# Minibinder design against an Aeromicrobium MobA-like NTP transferase domain

A leucine next to a run of glycine, charged and polar loop residues marks the binding site on the target, a MobA-like NTP transferase domain-containing protein from Aeromicrobium. Nothing here was measured: both structures and binding outcomes are computational predictions.

Target sequence: MIDAVVLAGGRGTRLGGRDKASIEIEGESLLRRAVDGARSAGCRDIVVVGPPRDEWKGIIQVREKPAYGGPVAALAAAIEHLEGDEVLLLAVDLRHAALVARHLVSLPSPRIGTVLVDGSGAEQWLASRWRTAELRGSLLGDHRDQALRRVLGVLEPQRVPVGDEVVRDIDTPADLETR

Starting binder sequence: MKSREELEREIRRKIADLKREIYERYPEARKGVYKRPVEYAIKNMFLGNIENLKRQGYTLDEAFEIAKRLFKEAGFKVDEEDLRKAAERLYASQ

The two are predicted to dock like this:
């Protein structure tokens, strides 16, 4: 059973004065696309971390304490709500969240975890799949001031290359104008 | 803060909190039997303390000896060779 965590609330989640999670592509917000993408890929429990938003059935909304504590704090808050053996980590700003989720689920179950890697070799830590128990261990203790790559990297996940378009995120207004 | 005494006090609190969390979830760790999640937790906290000490201006050797001493003081077994190599990589990265 695979769950999902959608990280939707960092200070860098604004674009042109708008909350990135609320930006729409073809009539659906990025947050809706991420949640629906995870659901359609077969994820059971979906945890959204960020500011409170309108409720959807079948999702769990949480907030790290204190708010804006960074992605590690956000993940630590979310992991407490997971019951599945595995979890996807998804950034809300992925342009193709459903494709990312489907791709991750199609891979063999990892012994520890899998991180997608773009064409430049950069690990996409918020396009990744993990054994929940292994991930939970790396999050014990206070790591809120640490980079996500540092905390997750100690697990030495498998690296799986994908095309740049699969993991493209929305960072600039121009990114909204491409497919 | 800036003083070594204040830094070490802060590190001791973090290690004590980690120890409590580990023993609650993995009680066999009290006997020195470390499952893989416990090893990850210890390594993450150790390296997080090394990064903090590096930011405070400590050399690799100074930071490593402080962290090692405080983890051993708390009763943790540490894989010194593995942790030293990881700390070396930390200092080599900018």

The starting binder, a helical protein of 94 residues, surrounds that leucine, target L140, with L18, E21, Y26 and A41. Its helix 3 also lies against target E134, S138, R150 and V154. Each round alters the current lead, the best design so far.

Round 1. M45Q and I50V change helix 3, where M45 grazes target G141, D142 and H143 and I50 makes no lasting contact. With these changes, the predicted interaction is reinforced, and both are kept. Q45 still only brushes the loop, while binder N44 gains packing on target V151 and binder Y40 loses its hydrogen bond to target E134. Glutamine may suit the polar loop better than methionine, but the two changes cannot be separated.

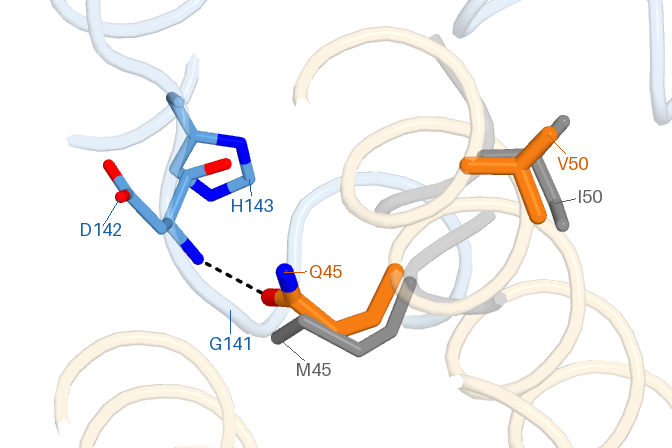
M45Q and I50V with target G141, D142 and H143, showing old side chains in gray, new ones in orange and target residues in blue. Only one of the repeated predictions is pictured each time, with dashes for its possible hydrogen bonds; the description keeps to bonds found in a majority of the models.

Round 2. K43A and Q45M replace a helix 3 lysine resting on target V154 and the glutamine beside target G141 and D142. The variant's modelled grip loosens sharply, and the current lead stays. No reliable bound arrangement emerges. Lost lysine packing and a less polar position 45 could each contribute.

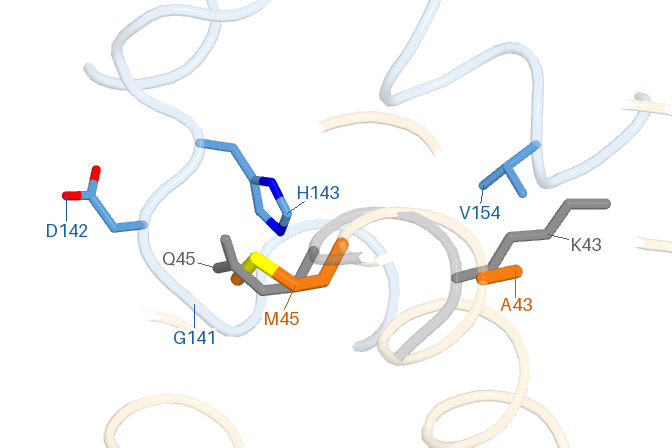
Q45M and K43A with target G141, D142, H143 and V154.

Round 3. K14H and R25Y alter helix 1. K14 skims target D142, while R25 forms a salt bridge with target E80 and lies against target R136. Judged against the current lead, the predicted hold is looser, and neither change is kept. The variant cannot be placed on the target with confidence. Tyrosine cannot form the salt bridge, a plausible cost, though K14H may share the responsibility.

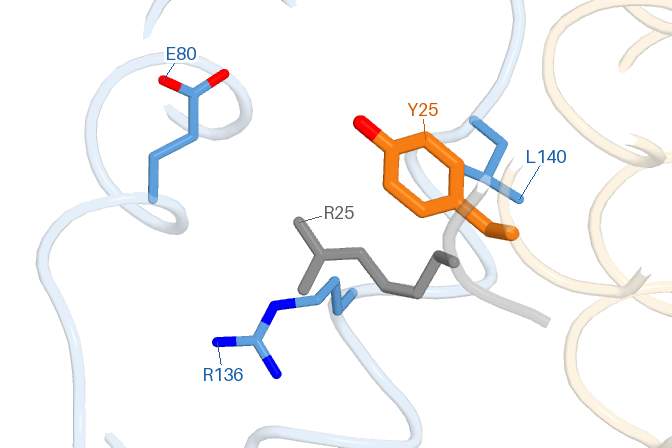
R25Y with target E80, R136 and L140.

Round 4. K54R exchanges positive side chains at a helix 3 position with no stable target contact. The variant is predicted to bind about as well as the current lead and is not adopted. R54 also stays clear of the target, which fits the outcome. Binder E21 gains packing on target L140 and binder R89 a salt bridge with target E156, without evident benefit.

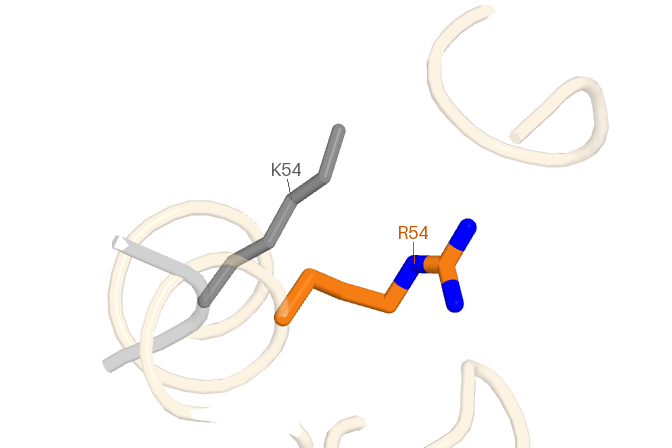
K54R, with no target residue near enough to draw.

Round 5. N44A shortens a helix 3 asparagine that hydrogen bonds to the backbone of target S138 and V151, contacts V151 and V154, and bonds through its own backbone to target R150. Due to N44A, the computed interaction is greatly reinforced, and the variant becomes the current lead. A44 sits against target S138. Binder R36 gains a hydrogen bond to the backbone of target R111, and binder P37 and Y40 reach target A133 and I112, respectively. The smaller side chain probably lets helix 3 seat better, outweighing the lost hydrogen bonds.

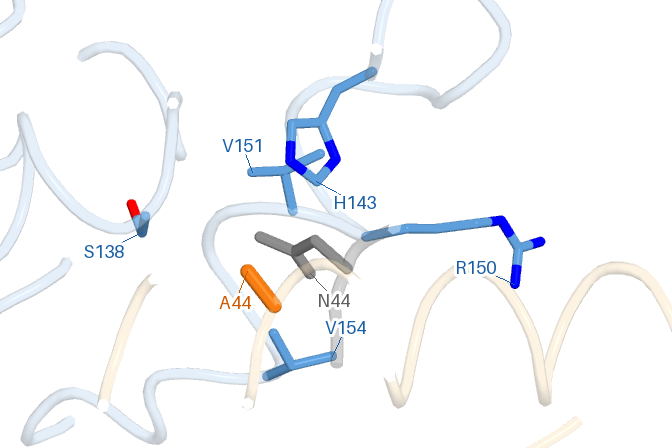
N44A with target S138, H143, R150, V151 and V154.

Round 6. R13E reverses a helix 1 charge paired with target D142, and G48A adds a methyl group to helix 3 near target Q146. The predicted grip loosens greatly, and both changes are dropped. E13 has no lasting contact, and A48 only grazes target H143 and Q146. Binder K14 switches its salt bridge from target D145 to D142. An acid probably suits this aspartate-bearing loop poorly, although crowding at position 48 is also possible.

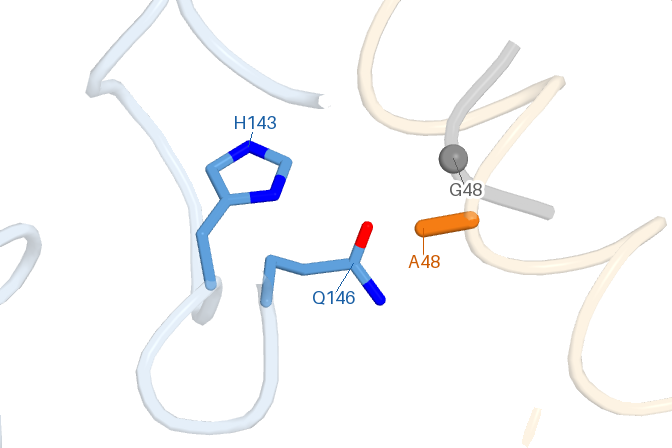
G48A with target H143 and Q146.

Round 7. R25Q removes the helix 1 charge that pairs with target E80 and sits near the like charge of target R136. Compared with the current lead, the modelled hold is much looser, so R25 stays. Q25 only brushes target R136 and L140, and binder R36, A44 and L47 lose packing on target E134, S138 and V154, respectively. The salt bridge appears to be worth more than any relief from repulsion, and may help position helix 3.

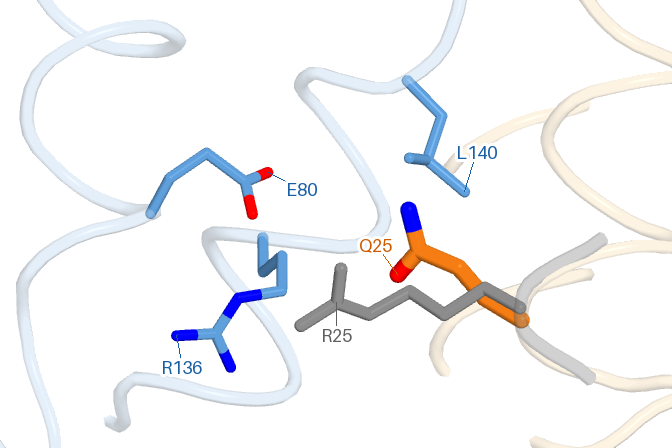
R25Q with target E80, R136 and L140.

Round 8. A44W puts a large aromatic side chain where alanine meets target S138. The variant is expected to be a far weaker binder than the current lead and is set aside. It has no dependable docked structure. The likely explanation is that the indole ring does not fit between helix 3 and the target.

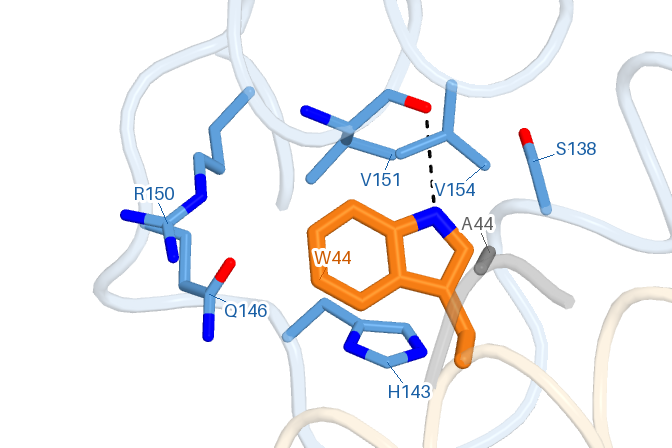
A44W with target S138, H143, Q146, R150, V151 and V154.

Round 9. A44E replaces the same alanine, against target S138, with a longer, acidic residue. Due to A44E, the predicted interaction is severely undermined, and A44 remains. The binder's placement is again uncertain. Although target R150 is nearby, glutamate probably brings too much bulk, along with a charge that is costly to bury.

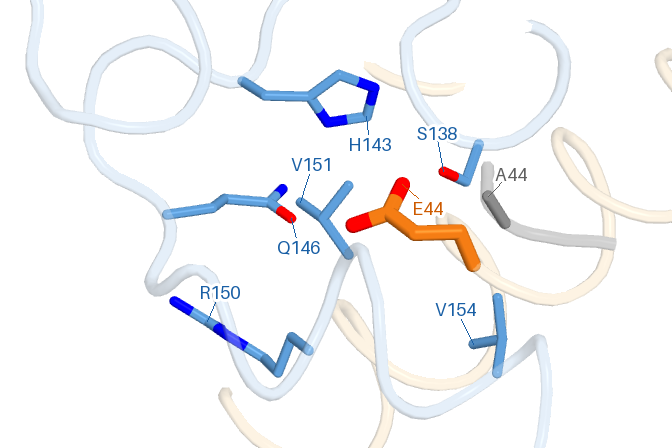
A44E with target S138, H143, Q146, R150, V151 and V154.

Round 10. K54R in helix 3 and K85R in helix 5 replace lysines that have no consistent target contact. The computed grip tightens, and both changes enter the current lead. R85 forms a salt bridge with target E156, while R54 remains unengaged. Binder Y40 adds packing on target S138 and binder A44 on target V154, and binder R13 comes near the like charge of target R144. The new salt bridge is the likelier cause, since K54R alone was neutral on an earlier lead, but K85R is not tested alone.

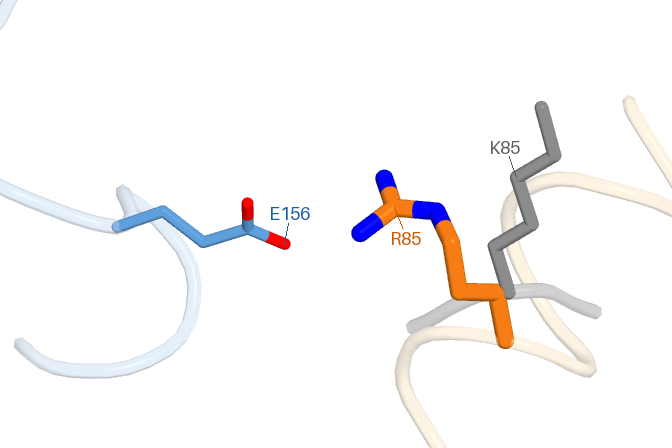
K85R with target E156.

Round 11. A44L enlarges the hydrophobic side chain lying against target S138 and V154. Judged against the current lead, the predicted hold is far looser, and the change is discarded. L44 contacts target H143, R150, V151 and V154, and its backbone hydrogen bonds to target Q146. Packing is also gained at target L140 and G137, but binder R13 and K14 lose their salt bridge and packing, respectively, with target D142. Leucine seems to shift the binder, so that richer local contact comes at a cost elsewhere.

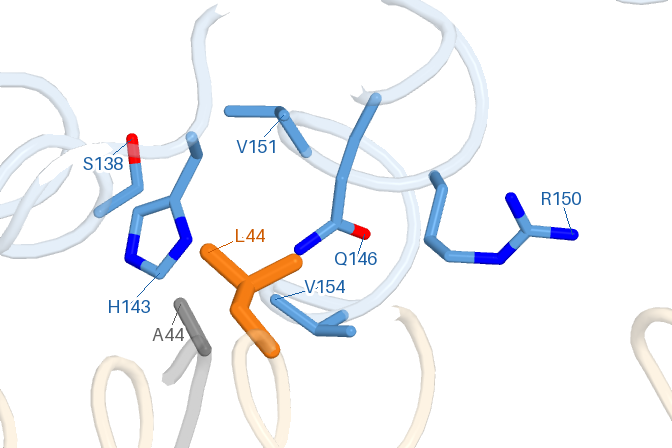
A44L with target S138, H143, Q146, R150, V151 and V154.

Round 12. Q45D and F64Y alter helices 3 and 4. Q45 now hydrogen bonds to the backbone of target D142 and leans on target H143, while F64 has no regular target partner. With this pair, the modelled interaction is heavily undermined, and neither is kept. D45 retains the H143 contact but not the hydrogen bond, Y64 stays off the target, and binder Y40 loses packing on target S138. A shorter, negative side chain beside target D142 is a plausible cause, though F64Y could disturb the binder's own fold.

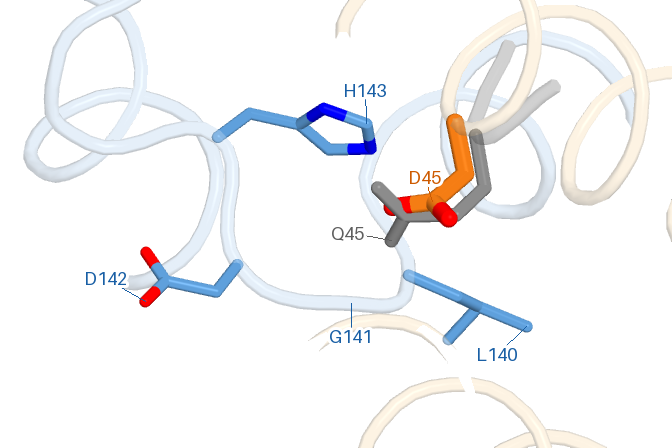
Q45D with target L140, G141, D142 and H143.

Round 13. L90V trims a helix 5 leucine that covers target G153 and V154 and hydrogen bonds through its backbone to target R150. The predicted grip neither tightens nor loosens appreciably, and L90 stays. V90 only skims R150, and binder Y91 loses its packing on that residue. These contacts apparently contribute little.

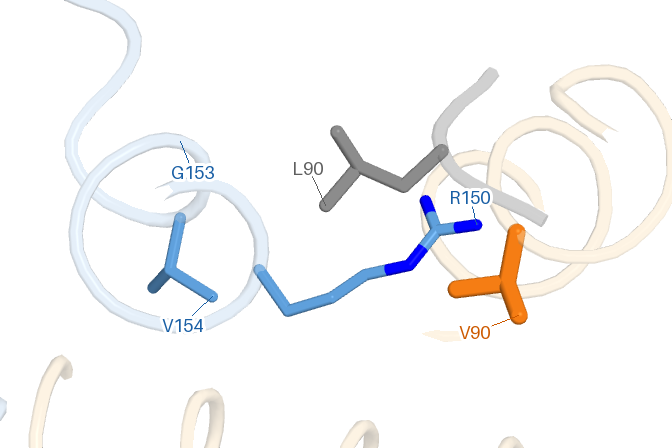
L90V with target R150, G153 and V154.

Round 14. R25Q is tried on the updated lead, where R25 pairs with target E80 and rests against target R136. The computed hold is looser than that of the current lead, and arginine is retained. Q25 again makes only glancing contact with target R136 and L140, and binder A44 loses packing on target V154. The penalty is smaller than in round 7, but likewise points to the lost salt bridge.

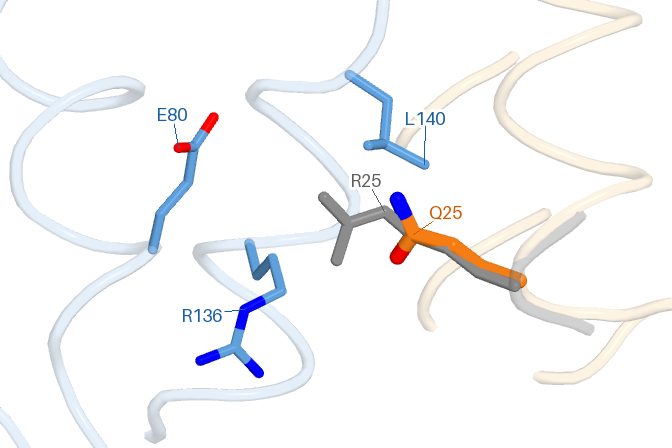
R25Q with target E80, R136 and L140.

Round 15. R55F and Q94R replace a helix 3 arginine that hydrogen bonds to the backbone of target D145 and the terminal glutamine, which brushes target R150. Versus the current lead, the variant is predicted to be the weaker binder and is not kept. Neither new residue engages the target steadily, and binder A41 loses packing on target G137. Phenylalanine's inability to make the hydrogen bond may explain this, but neither change is isolated.

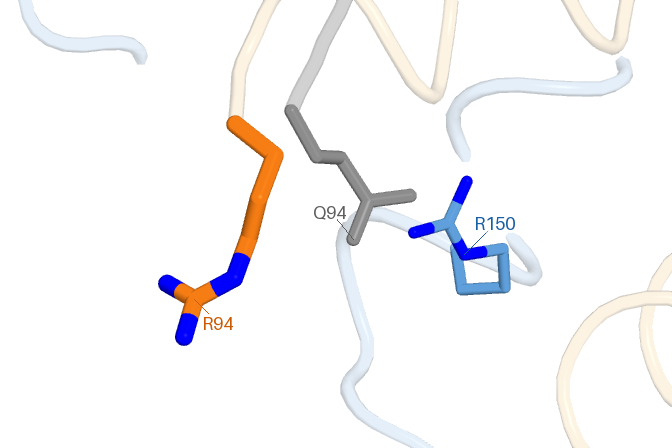
Q94R with target R150.

Round 16. A44N restores asparagine where alanine touches target S138 and V154, and L60V shortens a helix 4 residue with no lasting target contact. Due to these changes, the predicted interaction is greatly undermined, and the current lead stands. N44 regains its hydrogen bonds to the backbone of target S138 and V151, and V60 remains unengaged. As with A44L, binder R13 and K14 lose contacts with target D142. Round 5 suggests that size at position 44 is the main problem, though L60V may add to it.

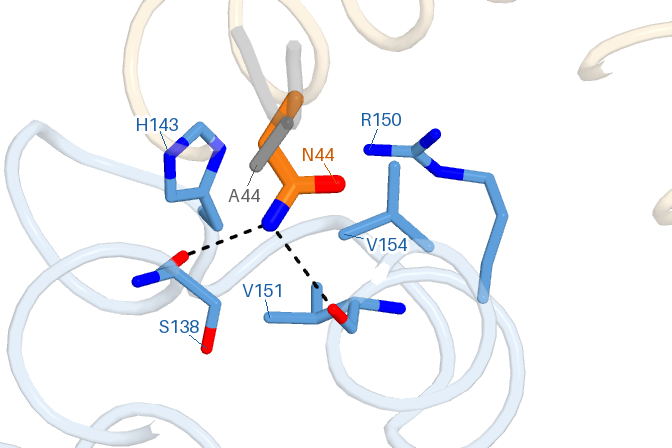
A44N with target S138, H143, R150, V151 and V154.

Round 17. R55K keeps the positive charge at the position that hydrogen bonds to the backbone of target D145. The modelled grip is essentially unchanged, and R55 stays. K55 only grazes D145, so the hydrogen bond appears dispensable. The loss in round 15 may instead reflect the missing charge, the aromatic ring or Q94R.

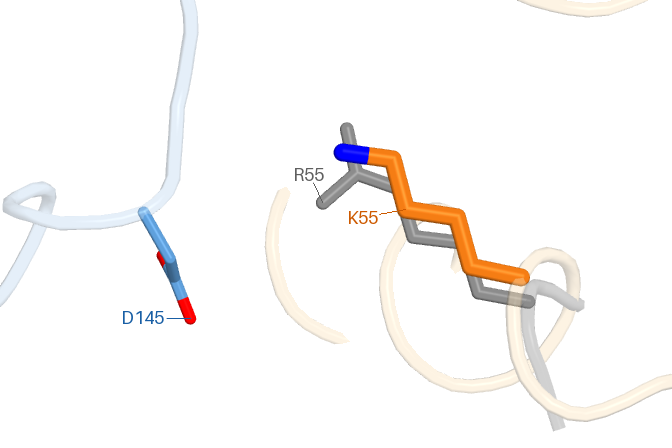
R55K with target D145.

Round 18. Y40E and A86P replace a helix 3 tyrosine nestled among target I112, E134, S138 and L155 and a helix 5 alanine that skims target E156. Judged against the current lead, the predicted hold is much looser, and both changes are dropped. E40 contacts only target G137 and L155, P86 has no steady partner, and binder R36 and P37 lose packing on target E134 and A133. Trading an aromatic ring for an acid near target E134 is probably costly, and proline may also distort helix 5.

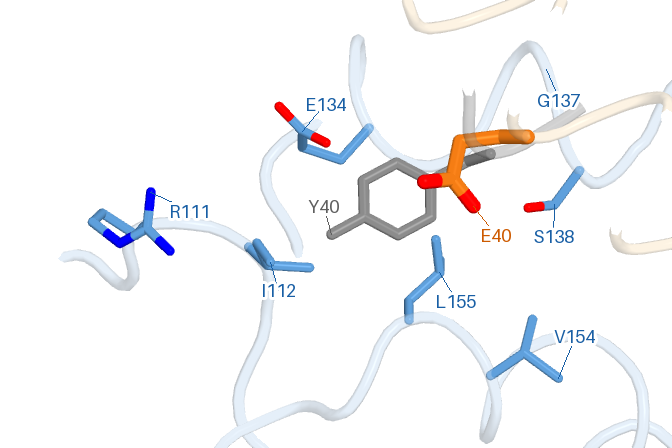
Y40E with target R111, I112, E134, G137, S138, V154 and L155.

The best design overall is the lead from round 10. It carries N44A, M45Q, I50V, K54R and K85R, has a confidently modelled interface, and is predicted to bind far better than the start.

Final binder sequence: MKSREELEREIRRKIADLKREIYERYPEARKGVYKRPVEYAIKAQFLGNVENLRRQGYTLDEAFEIAKRLFKEAGFKVDEEDLRRAAERLYASQ

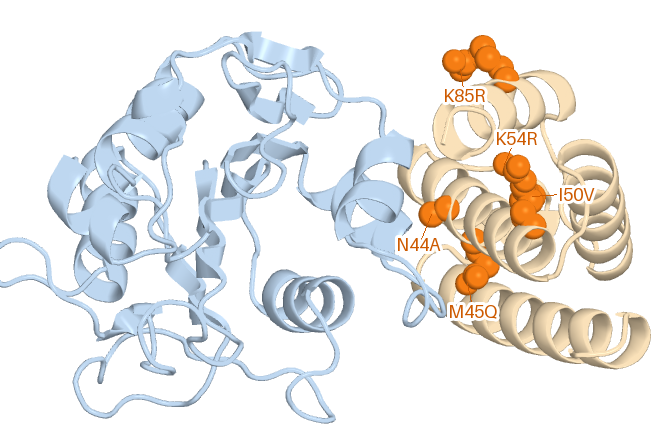
The final complex, with the target in pale blue, the binder in pale orange and side chains that differ from the start as orange spheres.

Against this target, the predictions favor a closely seated helix 3 with a small side chain at binder position 44, where alanine far outperforms asparagine, leucine, glutamate and tryptophan. Around it, they favor aromatic Y40 against target I112 and L155, long K43 over target V154, and neutral, polar Q45 at the backbone of target D142, although the evidence for these comes from paired changes. Binder L18 and A41 give target L140 hydrophobic cover but are never varied.

The predictions also favor positive side chains facing the target's acids: most clearly binder R25 at target E80 and, less directly, binder R13 and K14 at target D142 and D145 and binder R85 at target E156. Binder positions 54, 55 and 90 tolerate conservative changes. The things to avoid are bulk at position 44, even when it adds contacts, loss of the charge at position 25, and probably acids at positions 13, 40 and 45.